# An antibody against MraZ, one swap at a time

The target is MraZ, a bacterial transcriptional regulator: MFRGRFFHVMDDKGRITIPPRYREILQERTDRHLIVTNLDGYLIAFPQSEWEVIEQRLSQLSFLRKDFRAFQRLFVSGASECPLDRQGRILLPPSLREYAKLDKDVVLAGAVRCFEIWDRQLWDQEMTRIEAMDSDEVRKELGI

The starting binder is an antibody Fv: VH: QVQLQESGPGLVKPSETLSLTCTVSGFDMSMYYLHWVRQAPGKGLEWLGVIDSDTWESYNTPFTSRLTISVDTSKNQFSLKLSSVTAADTAVYYCARSTSGPLDHWGQGTLVTVSS VL: EIVLTQSPDFQSVTPKEKVTITCRASQSIGGYLHWYQQKPDQSPKLLIKHGFLRESGIPSRFSGSGSGTDFTLTINSLEAEDAATYYCQQSYTAPYTFGQGTKLEIK

Modelled complex:
Amino acid sequence: MFRGRFFHVMDDKGRITIPPRYREILQERTDRHLIVTNLDGYLIAFPQSEWEVIEQRLSQLSFLRKDFRAFQRLFVSGASECPLDRQGRILLPPSLREYAKLDKDVVLAGAVRCFEIWDRQLWDQEMTRIEAMDSDEVRKELGI
Amino acid sequence: QVQLQESGPGLVKPSETLSLTCTVSGFDMSMYYLHWVRQAPGKGLEWLGVIDSDTWESYNTPFTSRLTISVDTSKNQFSLKLSSVTAADTAVYYCARSTSGPLDHWGQGTLVTVSS
Amino acid sequence: EIVLTQSPDFQSVTPKEKVTITCRASQSIGGYLHWYQQKPDQSPKLLIKHGFLRESGIPSRFSGSGSGTDFTLTINSLEAEDAATYYCQQSYTAPYTFGQGTKLEIK
């Protein structure tokens, strides 16, 4: 599963290196591509195999609910196929880079079945915000 | 239109090397995982191995010493070589592709008989 | 290596009946299980991917369910053209093993 935090530099063309451990996971499952989309000011990268399950679940949601349509408009329409090159890098489309406000320094953060891609400064701000939050309810539910 | 087609000799003598080629069309093979699978007469499917544009390969455990899979993207081909064959290697051999786990396209299969 | 055990090995069935085929993995494979149909003298054909997703062009009478170790392929109203051998396969880790197969015949 995808774990850990990885600090990288995005090049001038918008390429980022996928950590070797993440590439091994994709390879083991014979996943060829990452599907990258946008949510909550950052990017989420899914293995193609995980994305196919998500798309099927989304296709089963009621078309009549406007909150489902709004979510699909953001999440599905923002999704792009990002194949790994021979050097284990992906090219992020300009629209996704703009959405997440990516500059040079990026953070890849594992989220079990997928990983997130953040601007480094926004990541540091988010970590500060989270550390100031009350997590007692979540810790109690997880037994930690 | 996606196509995969196996070719090679239908008869191989024991102890020799079985050599097959899969020719692909209708897709960019560098964007896919490329597999070999075989099926002995009247038996089930047996996965042999996979290759990804010469950067990674994996072979089924019994075959690690005898099996080589290689790719030639300039010819739209990938190949299988199985050395030191015996009658137990008589089977229909399939090439197939994947990109998200399942083998979504298969060749027609080619029968290879190992007999003296 | 992950062993996939299908049940039954063989079943003779009447048209229009519901058919259930099971595949049990020797360890958890999440949802990384796929189903194939193979008619006599033909290549296998992908039916269901990732446990439950029907491949494009596959009739809606075919459905899949399960995760972890226990998976099921269901044919809700069997047709004569469904006479074939059915295989499960895992893509969780190499070697990407197949089940032994389930042969369906029509009465």
């Amino acid at each position: 599963m995808f774990r850990g935090r990885f600090f990288h530099v995005m090049d001038d063309k918008g390429r980022i290196t996928i950590p070797p451990r993440y590439r091994e996971i994709l390879q083991e499952r014979t996943d060829r591509h990452l599907i990258v989309t946008n949510l909550d000011g950052y990017l989420i990268a899914f293995p193609q195999s995980e994305w196919e399950v998500i798309e099927q679940r989304l296709s089963q949601l009621s078309f009549l609910r406007k909150d489902f349509r709004a979510f699909q408009r953001l999440f599905v329409s923002g999704a792009s196929e990002c194949p790994l090159d021979r050097q284990g890098r992906i090219l992020l489309p300009p629209s996704l880079r703009e959405y997440a406000k990516l500059d040079k320094d990026v953070v890849l953060a594992g989220a079990v079945r997928c990983f997130e891609i953040w601007d480094r400064q926004l990541w540091d701000q988010e970590m500060t915000r989270i550390e100031a939050m009350d997590s007692d309810e979540v810790r109690k539910e997880l037994g930690i | 239109q996606v196509q995969l087609q196996e070719s090679g000799p239908g008869l191989v003598k024991p102890s020799e090397t079985l050599s097959l080629t899969c020719t692909v069309s209708g897709f960019d093979m560098s964007m896919y995982y490329l597999h070999w699978v075989r099926q002995a007469p009247g038996k089930g499917l047996e996965w042999l191995g996979v290759i990804d544009s010469d950067t990674w390969e994996s072979y089924n455990t019994p075959f690690t010493s005898r099996l080589t899979i290689s790719v030639d993207t300039s010819k739209n081909q990938f190949s299988l070589k199985l050395s030191s064959v015996t009658a137990a290697d008589t089977a229909v051999y399939y090439c197939a592709r994947s990109t998200s786990g399942p083998l979504d396209h298969w060749g027609q299969g080619t029968l290879v008989t190992v007999s003296s | 290596e992950i062993v996939l055990t299908q049940s039954p090995d063989f079943q003779s069935v009447t048209p229009k009946e519901k058919v259930t085929i099971t595949c049990r993995a020797s360890q958890s494979i999440g949802g990384y299980l796929h189903w194939y149909q193979q008619k006599p003298d033909q290549s296998p054909k992908l039916l269901i991917k990732h446990g439950f997703l029907r491949e494009s062009g596959i009739p809606s009478r075919f459905s899949g369910s399960g995760s972890g170790t226990d998976f099921t392929l269901t044919i809700n109203s069997l047709e004569a053209e469904d006479a074939a051998t059915y295989y499960c396969q895992q893509s969780y880790t190499a070697p990407y093993t197949f089940g032994q197969g389930t042969k369906l015949e029509i009465k």

The site on MraZ includes a helix end (L26 to R29), the loop after it (T30 to H33), one face of another helix (Q48, S49, E50, E52, V53 and Q56), and R86 in a separate loop.

Every structure and binding outcome here comes from computation, with no experiment behind it. Antibody residues are marked VH or VL, and unmarked residues belong to MraZ. Numbering runs sequentially along each chain, so it may differ from standard antibody schemes.

## The VH loops

The first design swaps M to D at position 31 of VH, in CDR-H1. The starting antibody cannot be placed reliably on MraZ, so the methionine's contacts are unknown. Keep or toss?

Result: Keep; predicted binding improves, and this becomes the running best. The backbone of VH D31 hydrogen bonds to R32. That bond needs no particular side chain, so the gain may come from putting a negative charge near the arginine.

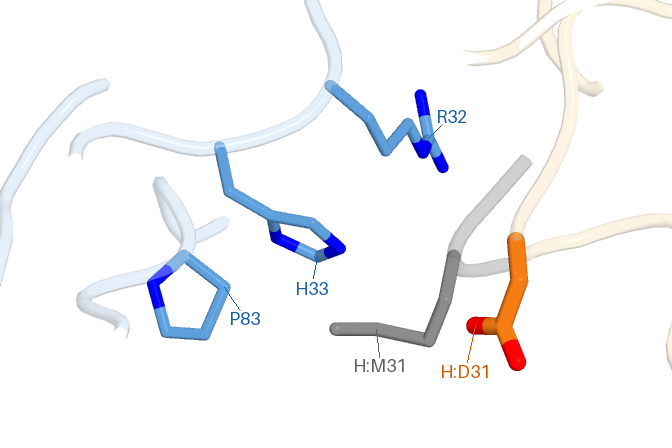
VH M to D at position 31, with the old side chain in gray, the new one in orange, and MraZ R32, H33 and P83 in blue. Dashes in these pictures mark polar contacts in a single prediction; the text counts only contacts that most of the models share.

Next door, VH Y32 only grazes the target's R32. How should Y to L at position 32 of VH compare with the running best?

Result: Binding is likely impaired, and the tyrosine stays. The variant has no dependable pose. So faint a contact hardly explains the loss, though the ring may help shape CDR-H1.

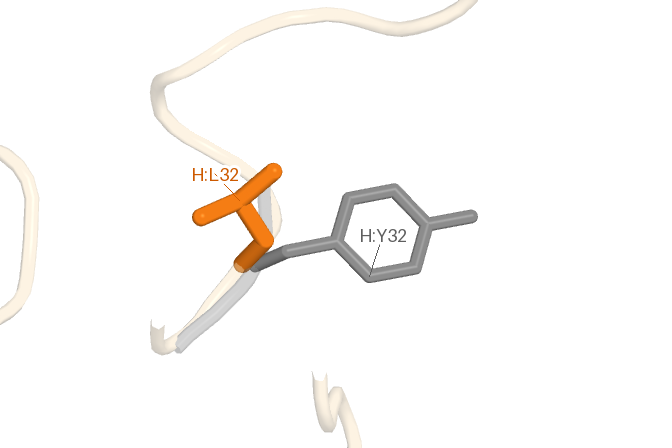
VH Y to L at position 32, with no MraZ residue near enough to draw.

In CDR-H2, VH D52 forms a salt bridge with R32. Is D to W at position 52 predicted to strengthen or weaken binding?

Result: Neither; predicted binding stays about the same, and the aspartate remains. The tryptophan rests against R32. Hydrogen bonds appear from VH S53 to R86 and from the VL A94 backbone to E28, while those from VH D31 to R32, VL Y92 to R29 and VL Y96 to the T30 backbone disappear. Gains and losses seem to cancel.

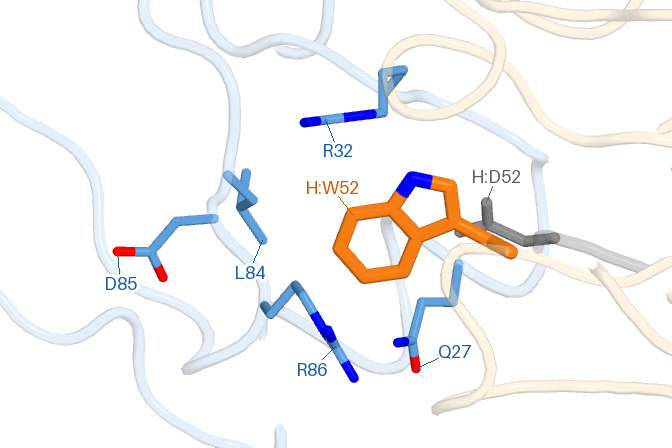
VH D to W at position 52, with MraZ Q27, R32 and L84 to R86.

Back in CDR-H1, VH Y33 lies against T30 and R32 and hydrogen bonds to the backbone of the target's D31. Can I order Y to D at position 33 without worrying about losing binding?

Result: No, binding likely drops sharply, so the swap is discarded. No convincing complex forms in the model. Aspartate is probably too short to cover the target loop as the ring does, even with a charge that could suit R32.

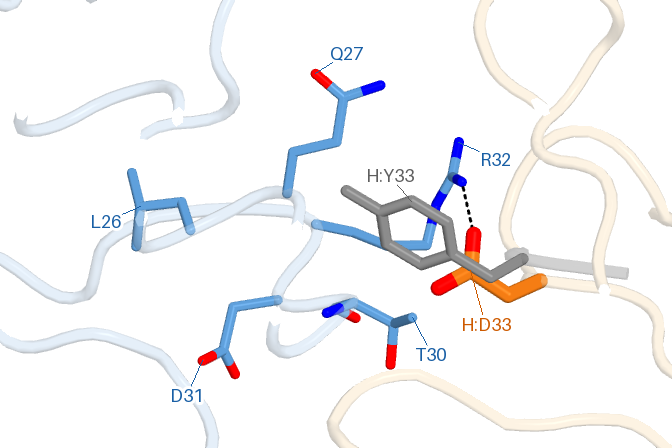
VH Y to D at position 33, with MraZ L26, Q27 and T30 to R32.

In CDR-H3, VH G101 hydrogen bonds to T30 through its backbone. Does G to V at position 101 give a better, worse or equivalent binder?

Result: A far worse binder is predicted, with no reliable pose, and the glycine stays. A branched side chain may crowd this close approach to T30, or disfavor a backbone shape that glycine adopts easily.

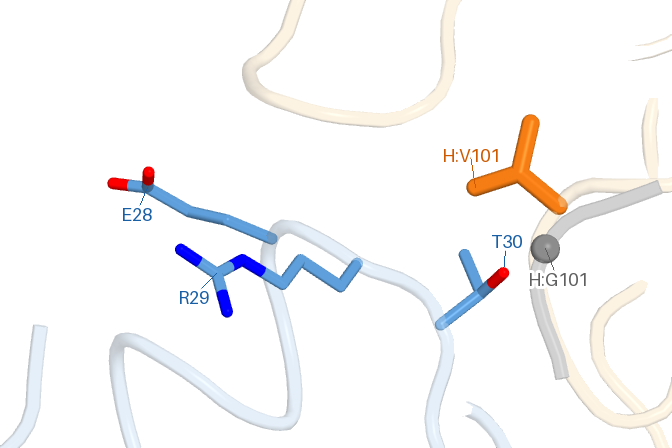
VH G to V at position 101, overlaid on the earlier design's pose beside MraZ E28, R29 and T30.

## VL and the two helices

In CDR-L3, VL Y96 presses against E28 and T30, hydrogen bonds to both backbones, and makes a further bond to T30. Does Y to F at position 96 make the antibody less effective at binding?

Result: No, it is predicted to be more effective, and becomes the running best. The phenylalanine sits against R29 and T30. VL A94 gains a backbone-to-backbone bond with E28, and R32 trades a bond to the VH S30 backbone for one to the VH Y32 backbone. Removing the hydroxyl may let the ring and its neighbors settle more favorably, outweighing the lost bonds.

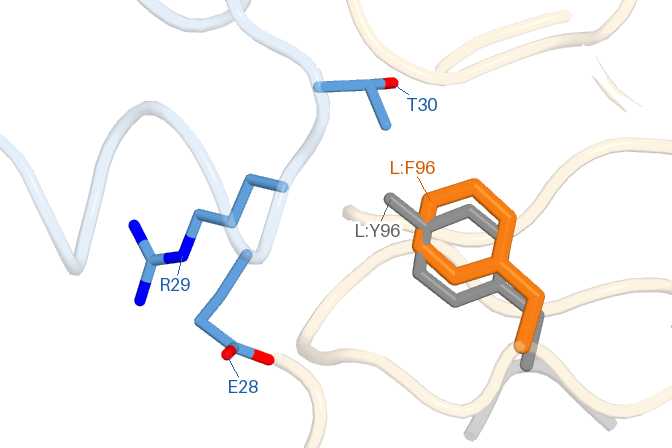
VL Y to F at position 96, with MraZ E28, R29 and T30.

The framework residue VL K49 just reaches E52. Is K to E at position 49 one to keep or toss?

Result: Toss; predicted binding worsens greatly, and the antibody's placement becomes uncertain. The swap would put a negative charge beside E52, so repulsion is a plausible cause. Charges can matter even where direct contact is slight.

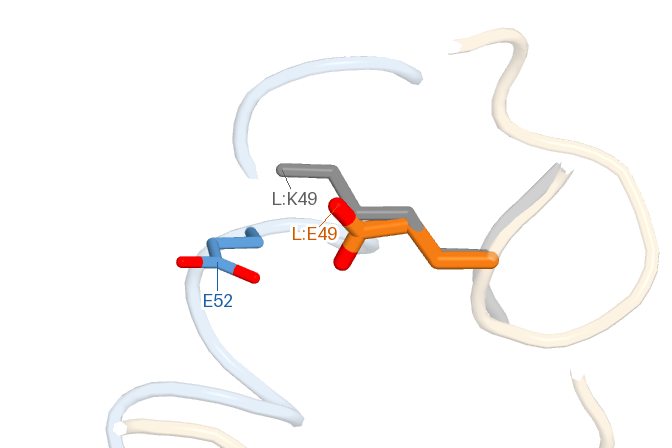
VL K to E at position 49, with MraZ E52.

In CDR-L3, VL Y92 leans on R29 and hydrogen bonds to it through its own backbone. What should we expect from Y to L at position 92?

Result: Binding is likely comparable to the running best, which keeps its tyrosine. The leucine only brushes E28 and R29. VL Y32 loses its packing against S49, while VH T99 gains a hydrogen bond to Q48. The ring at VL position 92 appears dispensable, perhaps because the interface compensates elsewhere.

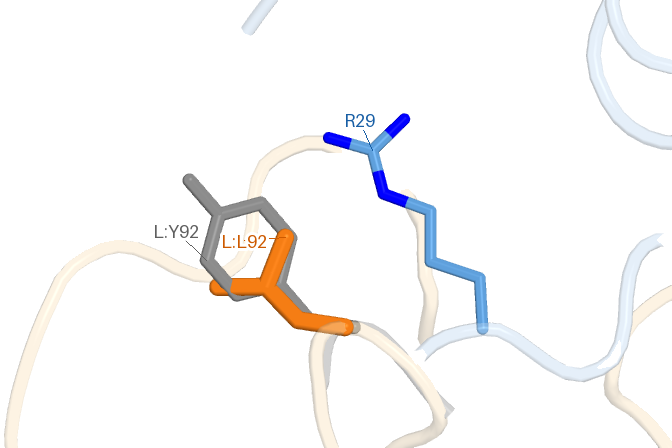
VL Y to L at position 92, with MraZ R29.

In CDR-L1, VL Y32 spans both helices, hydrogen bonding to R29 and E50 and packing against R29 and S49. Is Y to I at position 32 of VL predicted to strengthen or weaken binding?

Result: It is predicted to weaken it severely, and the tyrosine stays. No trustworthy pose emerges. Isoleucine has neither the reach nor the hydroxyl of tyrosine, so it probably cannot link the helices.

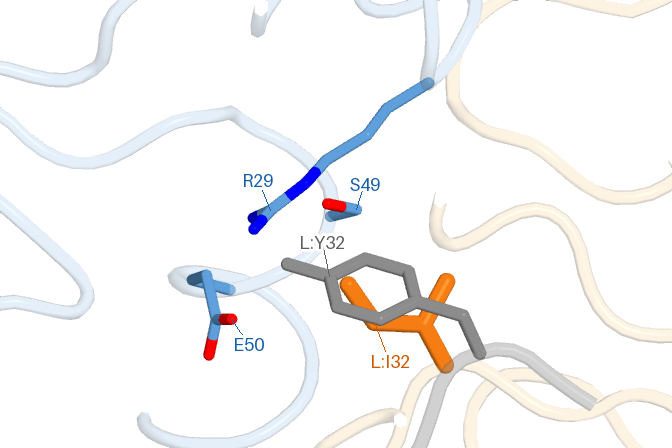
VL Y to I at position 32, with MraZ R29, S49 and E50.

## Across the site: CDR-H1 and CDR-L2

In the running best, VH Y33 now covers the target's Q27, T30, D31 and R32. Can I safely order Y to S at position 33?

Result: No, binding likely falls a long way, and the swap is dropped. The model again finds no clear pose. Serine offers a hydroxyl and no charge, yet fares much like aspartate, which points to the missing ring as the shared problem.

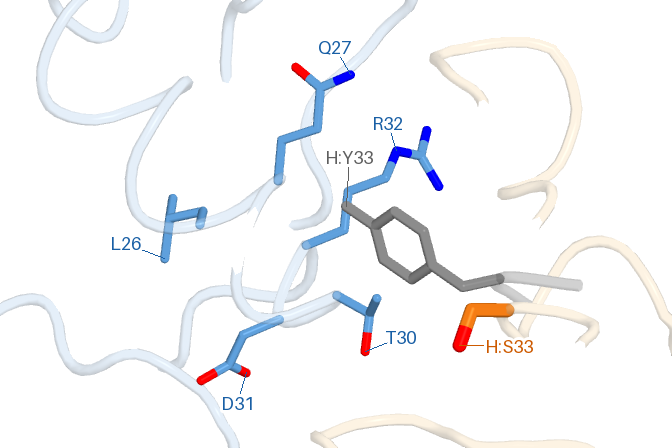
VH Y to S at position 33, with MraZ L26, Q27 and T30 to R32.

In CDR-L2, VL L53 rests on the helix face at E52, V53 and Q56. Is L to I at position 53 of VL better, worse or equivalent?

Result: A better binder is predicted, and it becomes the running best. Isoleucine keeps the contacts with V53 and Q56 but gives up E52, and VH T99 gains a hydrogen bond to Q48. That bond also appears with VL L92, without a net gain, so it may not be the reason. The differently branched side chain may simply fit the helix better.

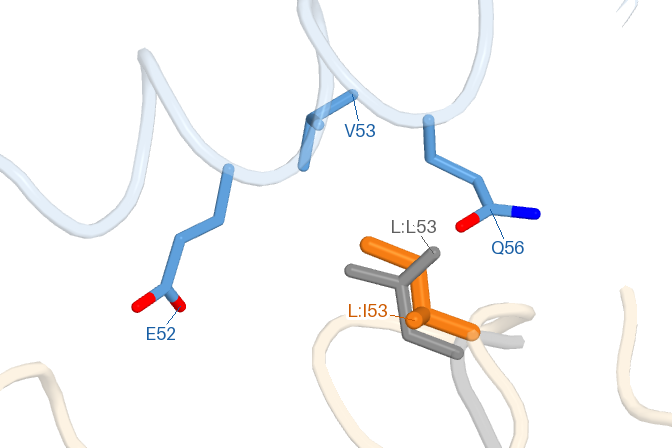
VL L to I at position 53, with MraZ E52, V53 and Q56.

## VH around the R32 loop

In CDR-H3, VH T99 pairs backbone to backbone with R32 and hydrogen bonds to Q48. Does T to R at position 99 make the binder less effective?

Result: No; it is predicted to be about equally effective, and the threonine stays. Arginine keeps both bonds, packs against R32, H33 and Q48, and forms a salt bridge with E81. VH W56 also gains contact with E28. The extra contacts bring no clear benefit, possibly because confining a long, charged side chain has its own cost.

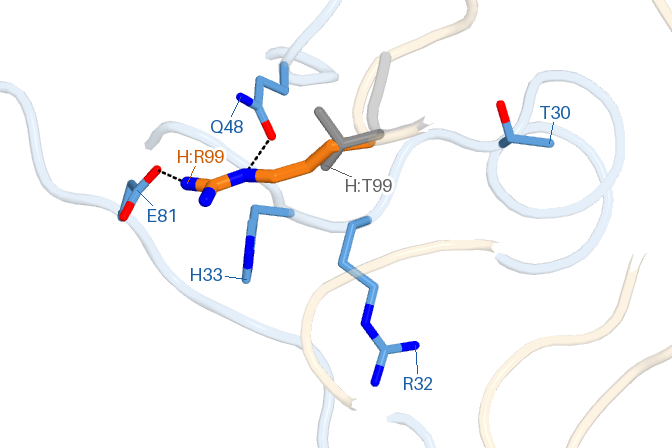
VH T to R at position 99, with MraZ T30, R32, H33, Q48 and E81.

VH Y33 still lies across Q27 and T30 to R32. With VL F96 and VL I53 now in place, is Y to D at position 33 of VH a keep or a toss?

Result: Toss; predicted binding is again far worse, with no settled pose. The VL swaps apparently do not relieve the need for this ring.

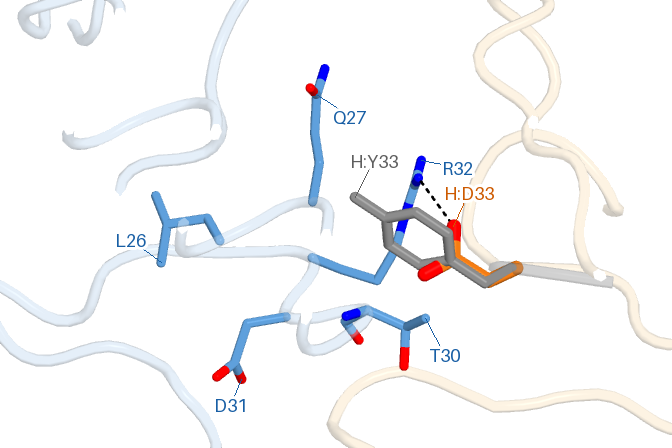
VH Y to D at position 33, beside MraZ L26, Q27 and T30 to R32.

In CDR-H2, VH T55 makes no consistent contact with MraZ. How should T to E at position 55 compare with the running best?

Result: Binding is likely improved, and the swap is carried forward. The glutamate makes no lasting contact either, but its neighbors close in on R32: VH D52 packs against it, VH S53 gains a hydrogen bond, and VH D54 gains a salt bridge. The effect looks indirect, perhaps through a shift in the loop or its greater negative charge.

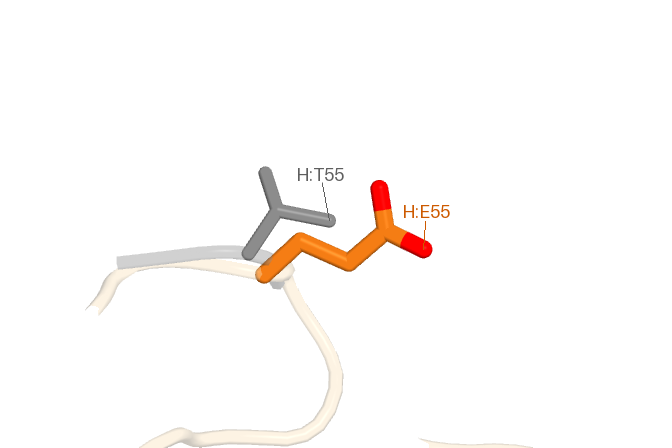
VH T to E at position 55, with no MraZ residue near enough to draw.

## What MraZ wants from a binder

The best design overall carries VH D31, VH E55, VL I53 and VL F96, and is predicted to bind far better than the start, with a confidently modelled interface.

Its sequence is: VH: QVQLQESGPGLVKPSETLSLTCTVSGFDMSDYYLHWVRQAPGKGLEWLGVIDSDEWESYNTPFTSRLTISVDTSKNQFSLKLSSVTAADTAVYYCARSTSGPLDHWGQGTLVTVSS VL: EIVLTQSPDFQSVTPKEKVTITCRASQSIGGYLHWYQQKPDQSPKLLIKHGFIRESGIPSRFSGSGSGTDFTLTINSLEAEDAATYYCQQSYTAPFTFGQGTKLEIK

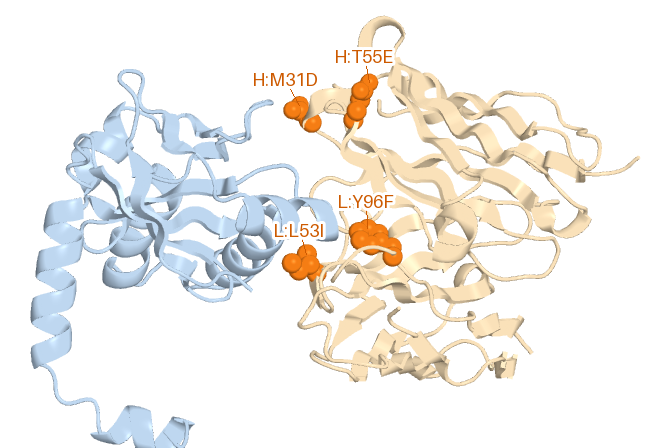
The final complex, with MraZ in pale blue, the antibody in pale orange, and side chains that differ from the start as orange spheres.

The predictions favor an acidic, polar setting for R32. VH D52 and VH D54 form salt bridges with it, and VH D54 also reaches R86, although tryptophan is tolerated at VH position 52. Acidic residues help at VH positions 31 and 55 without salt bridges of their own; in the final model, VH D31 rests against H33.

Along the stretch from Q27 to R32, they favor aromatic rings and a close backbone fit. That means tyrosine at VH position 33 over the loop, tyrosine at VL position 32 between R29 and E50, phenylalanine at VL position 96 against R29 and T30, and glycine at VH position 101 beside T30. Tyrosine also beats leucine at VH position 32, despite little contact.

On the other helix, they favor lysine at VL position 49, which forms a salt bridge with E52 in the final model, and isoleucine at VL position 53 against V53 and Q56.

The predictions argue against shrinking VH Y33 or VL Y32, adding bulk at VH G101, or placing an acid opposite E52. Leucine at VL position 92 and arginine at VH position 99 are tolerated, one with fewer contacts and one with more, so contacts alone are a poor guide to predicted binding.